# Fitting a minibinder to an aromatic surface on a DUF192 protein

How do you cover a patch of bulky, greasy side chains with a small helical protein while accommodating the positive charges beside them? That is the problem at this site on a DUF192 domain-containing protein from Eubacteriales.

Target sequence: MQLINQSTGRLVASQVGLAKTFWQRLKGLLGKKELPPGHGLAITPCYSIHTCFMRFPIDVVFLNKHGKVLHLIEHMTPWHFSPIIWNAVTVIELPFGSLQSSLLKPGDVLIFQK

Starting minibinder, 76 residues: NILDKMTKEEKELAKKVAKLLRKALKDEEEPEYHEAAFFYAVQMGKPKEFYKYVKEFAKGKITKKEFDKKLEKLEQ

Predicted complex (target, then binder):
Amino acid sequence: MQLINQSTGRLVASQVGLAKTFWQRLKGLLGKKELPPGHGLAITPCYSIHTCFMRFPIDVVFLNKHGKVLHLIEHMTPWHFSPIIWNAVTVIELPFGSLQSSLLKPGDVLIFQK
Amino acid sequence: NILDKMTKEEKELAKKVAKLLRKALKDEEEPEYHEAAFFYAVQMGKPKEFYKYVKEFAKGKITKKEFDKKLEKLEQ
């Protein structure tokens, strides 16, 4: 799946995986050494994530049910839980640096496309 | 840091539950995966319920499908 900022027309990520089941959502990016540029993970339903046992930092985007950006975390390091983001339904994990390069901001609307 | 927020007793229980869960799932995941499951249950405020379901699953009292359903319900 591709992740596109509908508000700006920019590509956010070209290869976004999906984690829906309890175990997929819990696993997230565990066991990986890195997240390649253009890759990402969409976790749904989700309003808080963890980085327990991760090997690298990530950038994080919280979306409501309409795909609107509610909150951003740049450089979320291993061994943390994020805050609970009220009304978040989907959380996107991206490579560190993705938020800076994409210029995402709260209020932008993101969509997934094949 | 999650580890800074957990008591010594919770950390020891996490290891015990993780071993039981790993054995019951019979998967090839790293042990950290199973510990993370318990840390998630602590974050939800429901570590006792999670541990109960892990024990039931490990004893064969419930199926994997029933176990997963109970876990999804805990998040609600």

The target presents Phe22, Trp23, Leu26 and Lys27 on a helical stretch, and Cys52, Phe53, Trp79, His80 and Phe81 on loops. All structures and binding effects here are model predictions, so experiments might show something different. Each step makes one change to the template, meaning the best design so far.

## Step 1: p.Leu71Ile

When introduced into this binder, p.Leu71Ile has essentially no effect on predicted binding. Both side chains reach from helix 4 to the target's Phe22 and Trp23, so moving the branch point seems tolerable when size and hydrophobicity are conserved. The template keeps Leu71.

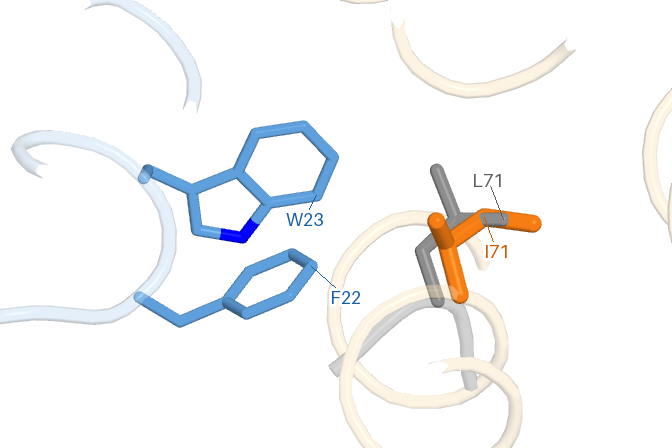
The p.Leu71Ile change beside target Phe22 and Trp23, with the old binder overlaid on the new pose (old side chain gray, new orange, target residues blue). Each close-up shows one of several predicted models, with close polar atoms joined by dashes; the description keeps to bonds found in a majority of the models.

## Step 2: p.Leu3Val

If we introduce p.Leu3Val, we can expect looser binding. Leu3, in the binder's N-terminal loop, rests against target Trp79, whereas the valine variant cannot be placed reliably. Valine may be too short to reach the indole ring, and Leu3 stays.

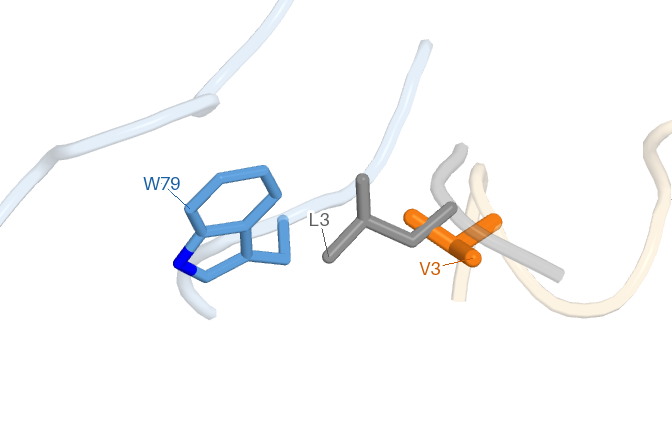
The p.Leu3Val change beside target Trp79.

## Step 3: p.Phe39Leu

Per the model, p.Phe39Leu probably impairs recognition of the target. Phe39 on helix 2 lies against target Cys52 and Phe53. With leucine the binding arrangement is uncertain, but a reasonable inference is that these loops suit a broad aromatic face. The change is dropped.

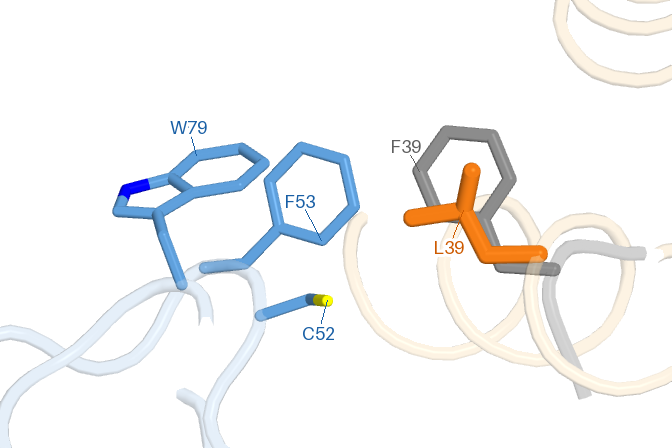
The p.Phe39Leu change with target Cys52, Phe53 and Trp79.

## Step 4: p.Tyr40Val

Introduced into this binder, p.Tyr40Val improves predicted binding. Tyr40 on helix 2 contacts target Phe22 and Leu26, while valine meets His50 and Phe81 on the loop side of the site. Removing the large ring may let the helix settle more comfortably. Val40 joins the template.

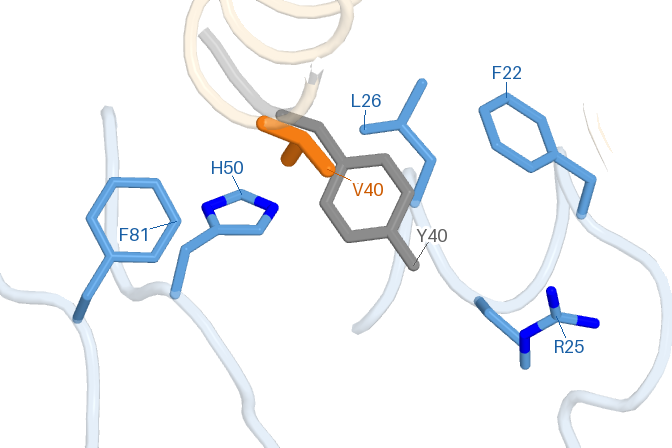
The p.Tyr40Val change among target Phe22, Arg25, Leu26, His50 and Phe81.

## Step 5: p.Ala37Ile

If we introduce p.Ala37Ile, the prediction is far looser binding. The methyl group of Ala37 on helix 2 already touches target Leu26, and isoleucine yields no trustworthy complex. There is probably too little room for a larger side chain, so the template keeps alanine.

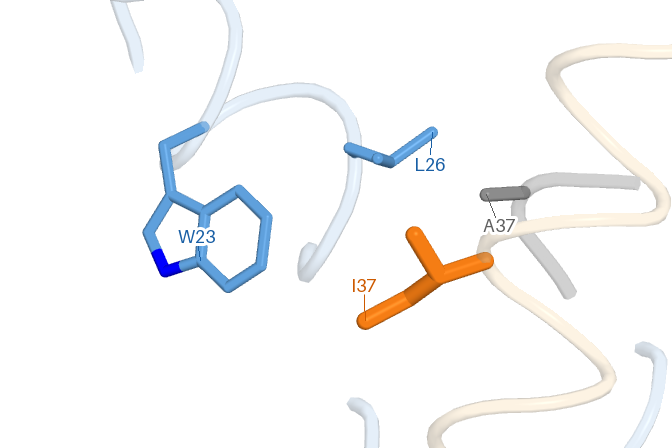
The p.Ala37Ile change near target Trp23 and Leu26.

## Step 6: p.Phe39Val

According to the model, p.Phe39Val probably weakens recognition. In the current template, Phe39 reaches target Trp79 as well as Cys52 and Phe53, while the valine variant has no dependable placement. Both smaller aliphatic replacements lose ground, suggesting that the ring's size or flatness matters. Phe39 stays.

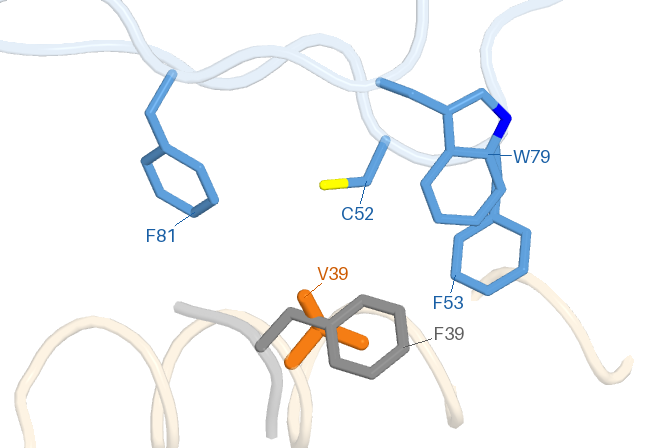
The p.Phe39Val change with target Cys52, Phe53, Trp79 and Phe81.

## Step 7: p.Tyr33Leu

In this binder, p.Tyr33Leu is predicted to improve binding. Leucine on helix 2 keeps tyrosine's contacts with target Trp23, Leu26 and Lys27, but the surroundings shift. Binder Glu30 gains a salt bridge to target Lys27, and binder Glu32 and His34 meet target Leu30 and Trp23, respectively.

Meanwhile, binder Leu21 and Leu25 leave Trp23, and binder Glu29 leaves Lys27. The smaller residue may permit a better overall fit against the target helix. Leu33 is carried forward.

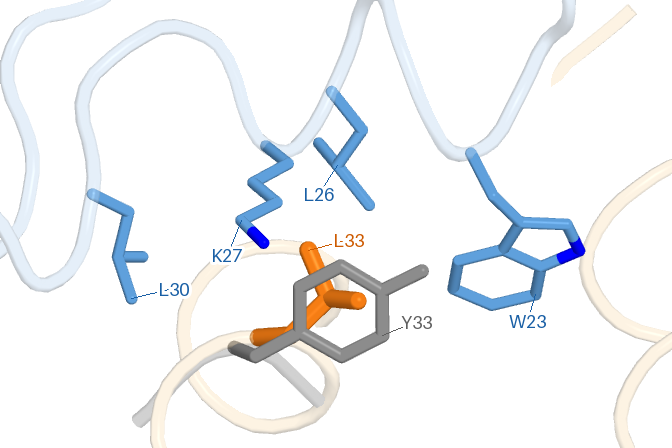
The p.Tyr33Leu change with target Trp23, Leu26, Lys27 and Leu30.

## Step 8: p.Ala37Trp

If we introduce p.Ala37Trp, we see much looser modelled binding. Ala37 now only grazes target Leu26, whereas tryptophan engages both Phe22 and Leu26. Binder Leu33 also gains target Leu30, and binder Glu75 pairs with target Arg25. The added contacts evidently do not compensate, perhaps because bulk here crowds the interface, as suspected for isoleucine. Ala37 remains.

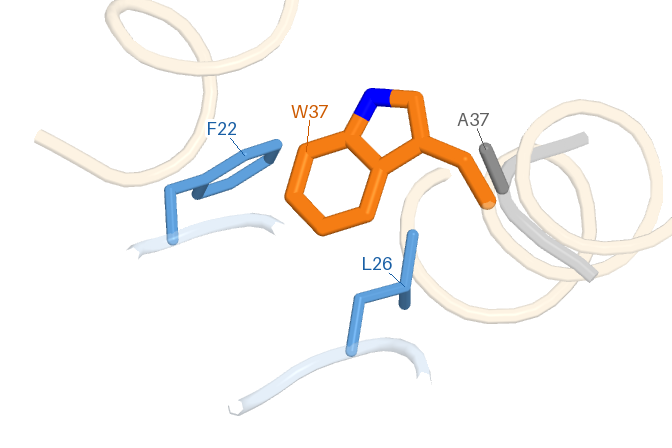
The p.Ala37Trp change beside target Phe22 and Leu26.

## Step 9: p.Leu71Trp

Per the model, p.Leu71Trp probably impairs recognition severely. Leu71 sits against target Trp23, and the variant gives no convincing bound arrangement. Since isoleucine is tolerated, the likely trouble is fitting a rigid indole into a leucine-sized space. The template is unchanged.

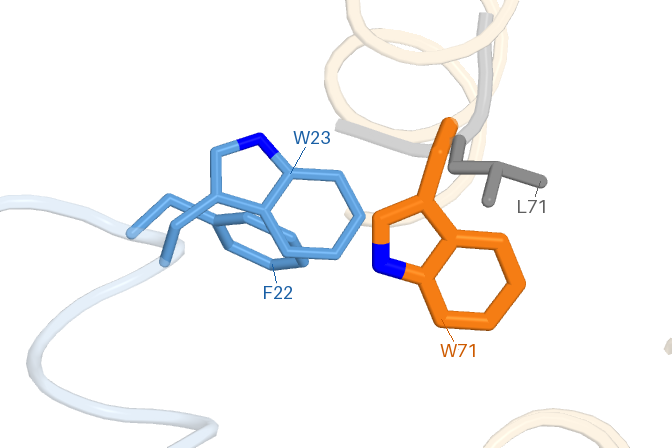
The p.Leu71Trp variant overlaid on the earlier design's pose, with target Phe22 and Trp23.

## Step 10: p.Glu72Lys

When introduced into this binder, p.Glu72Lys impairs predicted binding. Glu72 on helix 4 touches target Phe22 and Trp23 and hydrogen-bonds to the latter, while lysine makes no consistent target contact. Losing the carboxylate may be costly near a target helix that carries Arg25 and Lys27. Glu72 stays.

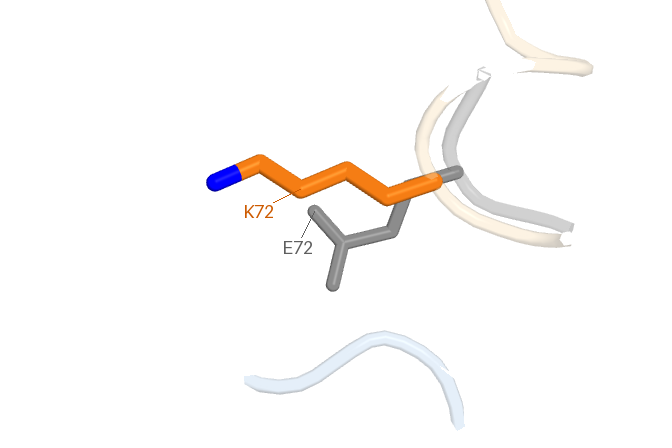
The p.Glu72Lys change, with the old binder overlaid on the new pose and no target residue close enough to draw.

## Step 11: p.Asp68Gln

With p.Asp68Gln, we can expect far looser binding. Asp68 on helix 4 lies against target Trp23, and with glutamine the model cannot settle on a reliable complex. The change both lengthens the side chain and removes its charge, so either could be responsible. The template retains aspartate.

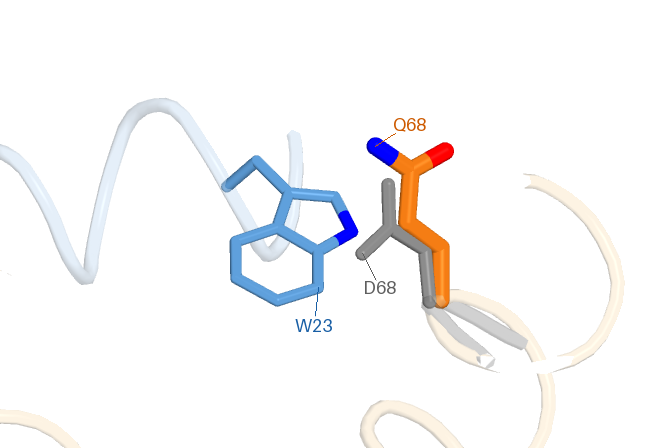
The p.Asp68Gln variant overlaid on the earlier design's pose, with target Trp23.

## Step 12: p.Glu72Leu

The model suggests that p.Glu72Leu impairs recognition. Leucine still touches target Phe22 but gives up both the packing and the hydrogen bond with Trp23. A hydrophobic side chain apparently cannot stand in for glutamate here, even beside aromatic rings. The change is dropped.

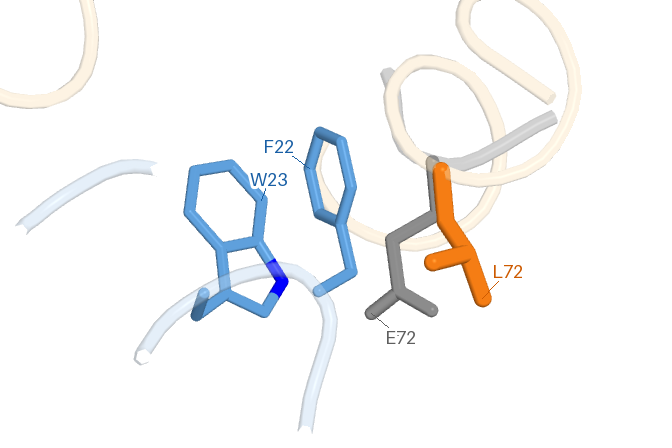
The p.Glu72Leu change beside target Phe22 and Trp23.

## Step 13: p.Pro31Trp

Placed in this binder, p.Pro31Trp improves computed binding. Neither residue at this helix 2 position keeps in contact with the target, and binder Glu30 loses its salt bridge to target Lys27, so the contacts do not explain the gain. Replacing proline might alter the local backbone. Trp31 enters the template.

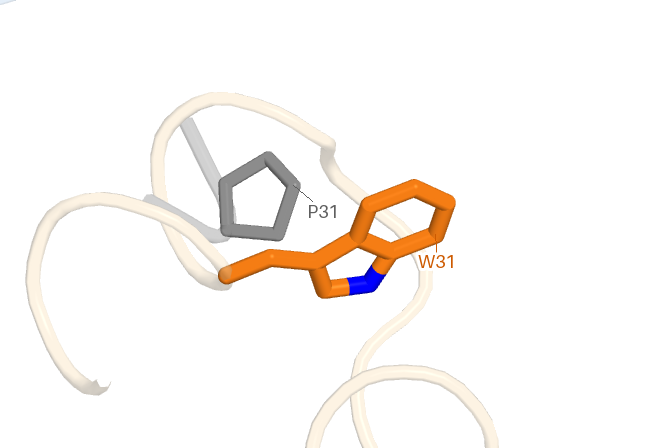
The p.Pro31Trp change, with no target residue near enough to draw.

## Step 14: p.Glu72Tyr

If we introduce p.Glu72Tyr, predicted binding becomes much looser. In this template Glu72 contacts only target Phe22, and so does tyrosine, which leaves the drop unexplained. The earlier hydrogen bond is already absent, so the common thread at this position may be loss of the negative charge. Glu72 is kept.

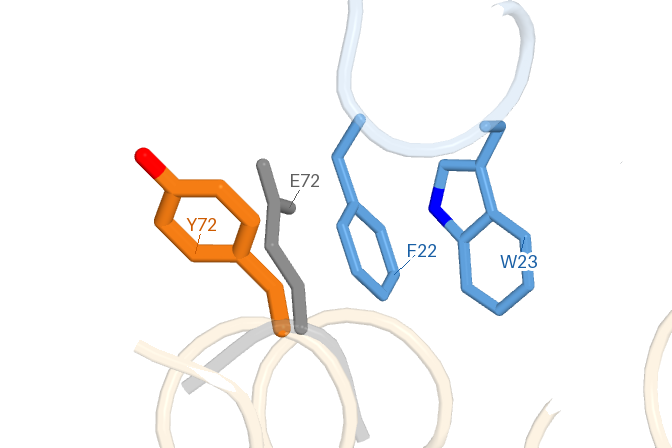
The p.Glu72Tyr change near target Phe22 and Trp23.

## Step 15: p.Glu75Leu

Per the model, p.Glu75Leu probably enhances recognition. Both residues contact target Phe22 from the end of helix 4, but leucine plausibly gives the ring a better nonpolar partner. Elsewhere, binder Glu29 gains a salt bridge to target Lys27, and binder His34 leaves target Trp23. Leu75 is carried forward.

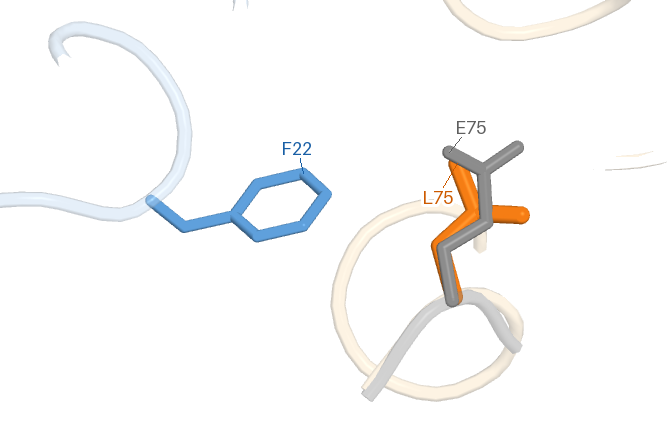
The p.Glu75Leu change beside target Phe22.

## Step 16: p.Leu71Pro

When introduced into this binder, p.Leu71Pro is predicted to impair binding. Proline keeps target Trp23 and adds Phe22, while binder His34 returns to Trp23. The cost therefore probably lies within helix 4, where proline would lack the backbone NH used in helical hydrogen bonding. Leu71 stays.

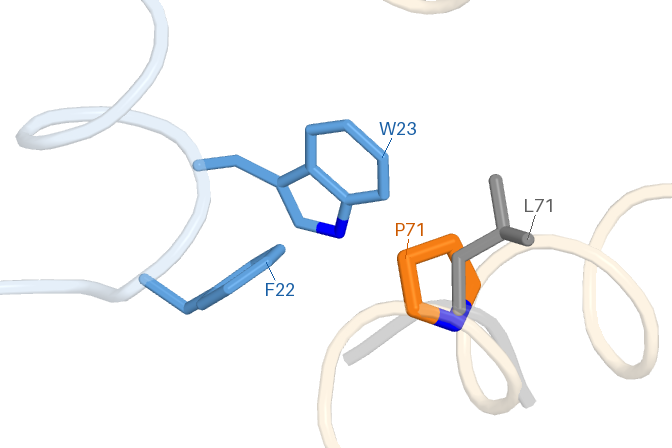
The p.Leu71Pro change with target Phe22 and Trp23.

## Step 17: p.Glu32Ala

If we introduce p.Glu32Ala, we see looser modelled binding. Alanine on helix 2 keeps glutamate's contact with target Phe53 and adds Leu30, and binder Asn1 gains a backbone hydrogen bond to target His80. These contacts do not account for the loss, though weaker attraction to nearby target Arg55 might. The template keeps Glu32.

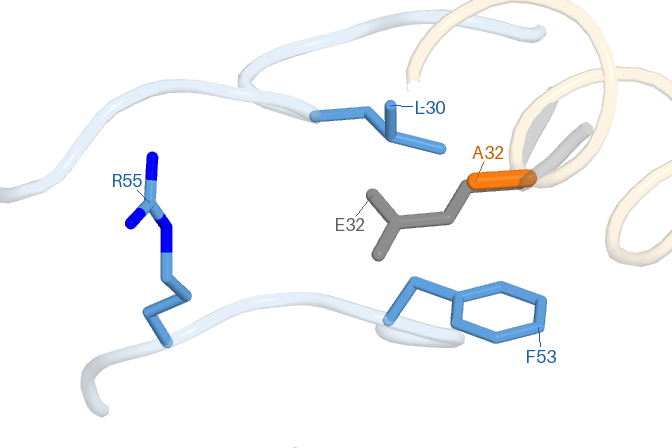
The p.Glu32Ala change with target Leu30, Phe53 and Arg55.

## Step 18: p.Ile2Phe

According to the model, p.Ile2Phe probably leaves recognition intact. In the N-terminal loop, phenylalanine loses isoleucine's packing against target Trp79 and His80 but keeps Phe81 and the backbone-to-backbone hydrogen bond with Trp79. Binder Asn1 adds a backbone hydrogen bond to His80, so main-chain interactions may cushion the swap. Ile2 remains in the template.

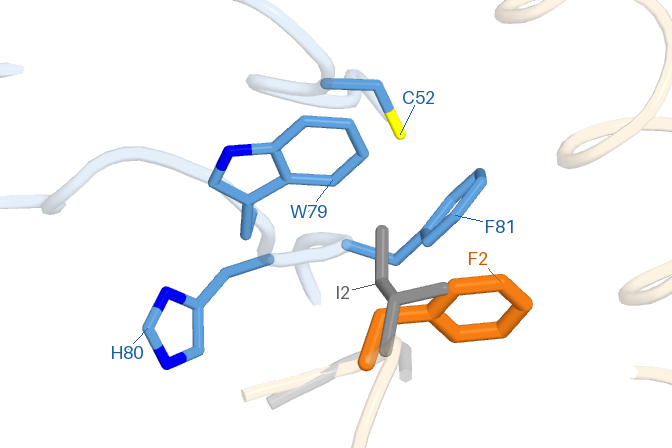
The p.Ile2Phe change among target Cys52, Trp79, His80 and Phe81.

## What this target wants from a binder

The best design carries p.Pro31Trp/p.Tyr33Leu/p.Tyr40Val/p.Glu75Leu. It is predicted to bind far better than the starting design, and its interface is modelled with confidence.

Final sequence: NILDKMTKEEKELAKKVAKLLRKALKDEEEWELHEAAFFVAVQMGKPKEFYKYVKEFAKGKITKKEFDKKLEKLLQ

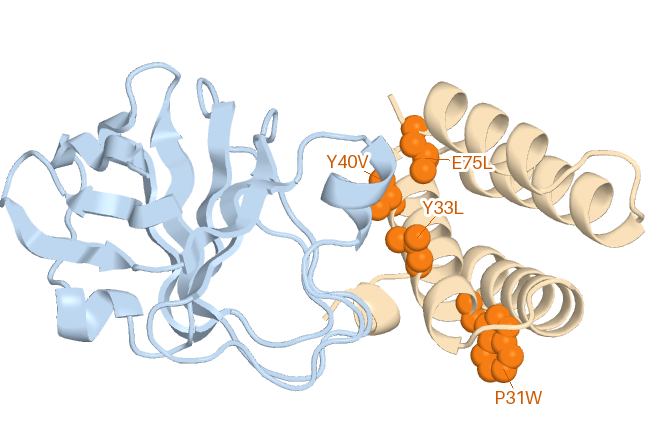
The whole final complex, with the target pale blue, the binder pale orange and side chains that differ from the start as orange spheres.

Against the target's loops, the predictions favor an aromatic ring at binder position 39, spanning Cys52, Phe53 and Trp79, and a leucine at 3 to reach Trp79. They prefer compact valine to tyrosine at 40, beside target Phe81, and glutamate to alanine at 32, beside target Phe53. Position 2 bonds through its backbone and accepts isoleucine or phenylalanine.

Against the target's helix, they favor medium aliphatic side chains: leucine at binder positions 33 and 75, and leucine or isoleucine at 71. Position 37 does best as alanine, and binder Asp68 and Glu72 outperform every replacement tried beside target Trp23 and Phe22. Away from direct contact, tryptophan is preferred to proline at 31 for unclear reasons.

The predictions argue against adding bulk at 37, putting tryptophan or proline at 71, shrinking 3 or 39, and removing the acids at 32, 68 or 72. Even on this greasy surface, matching size and charge to each position appears to count for more than adding contacts.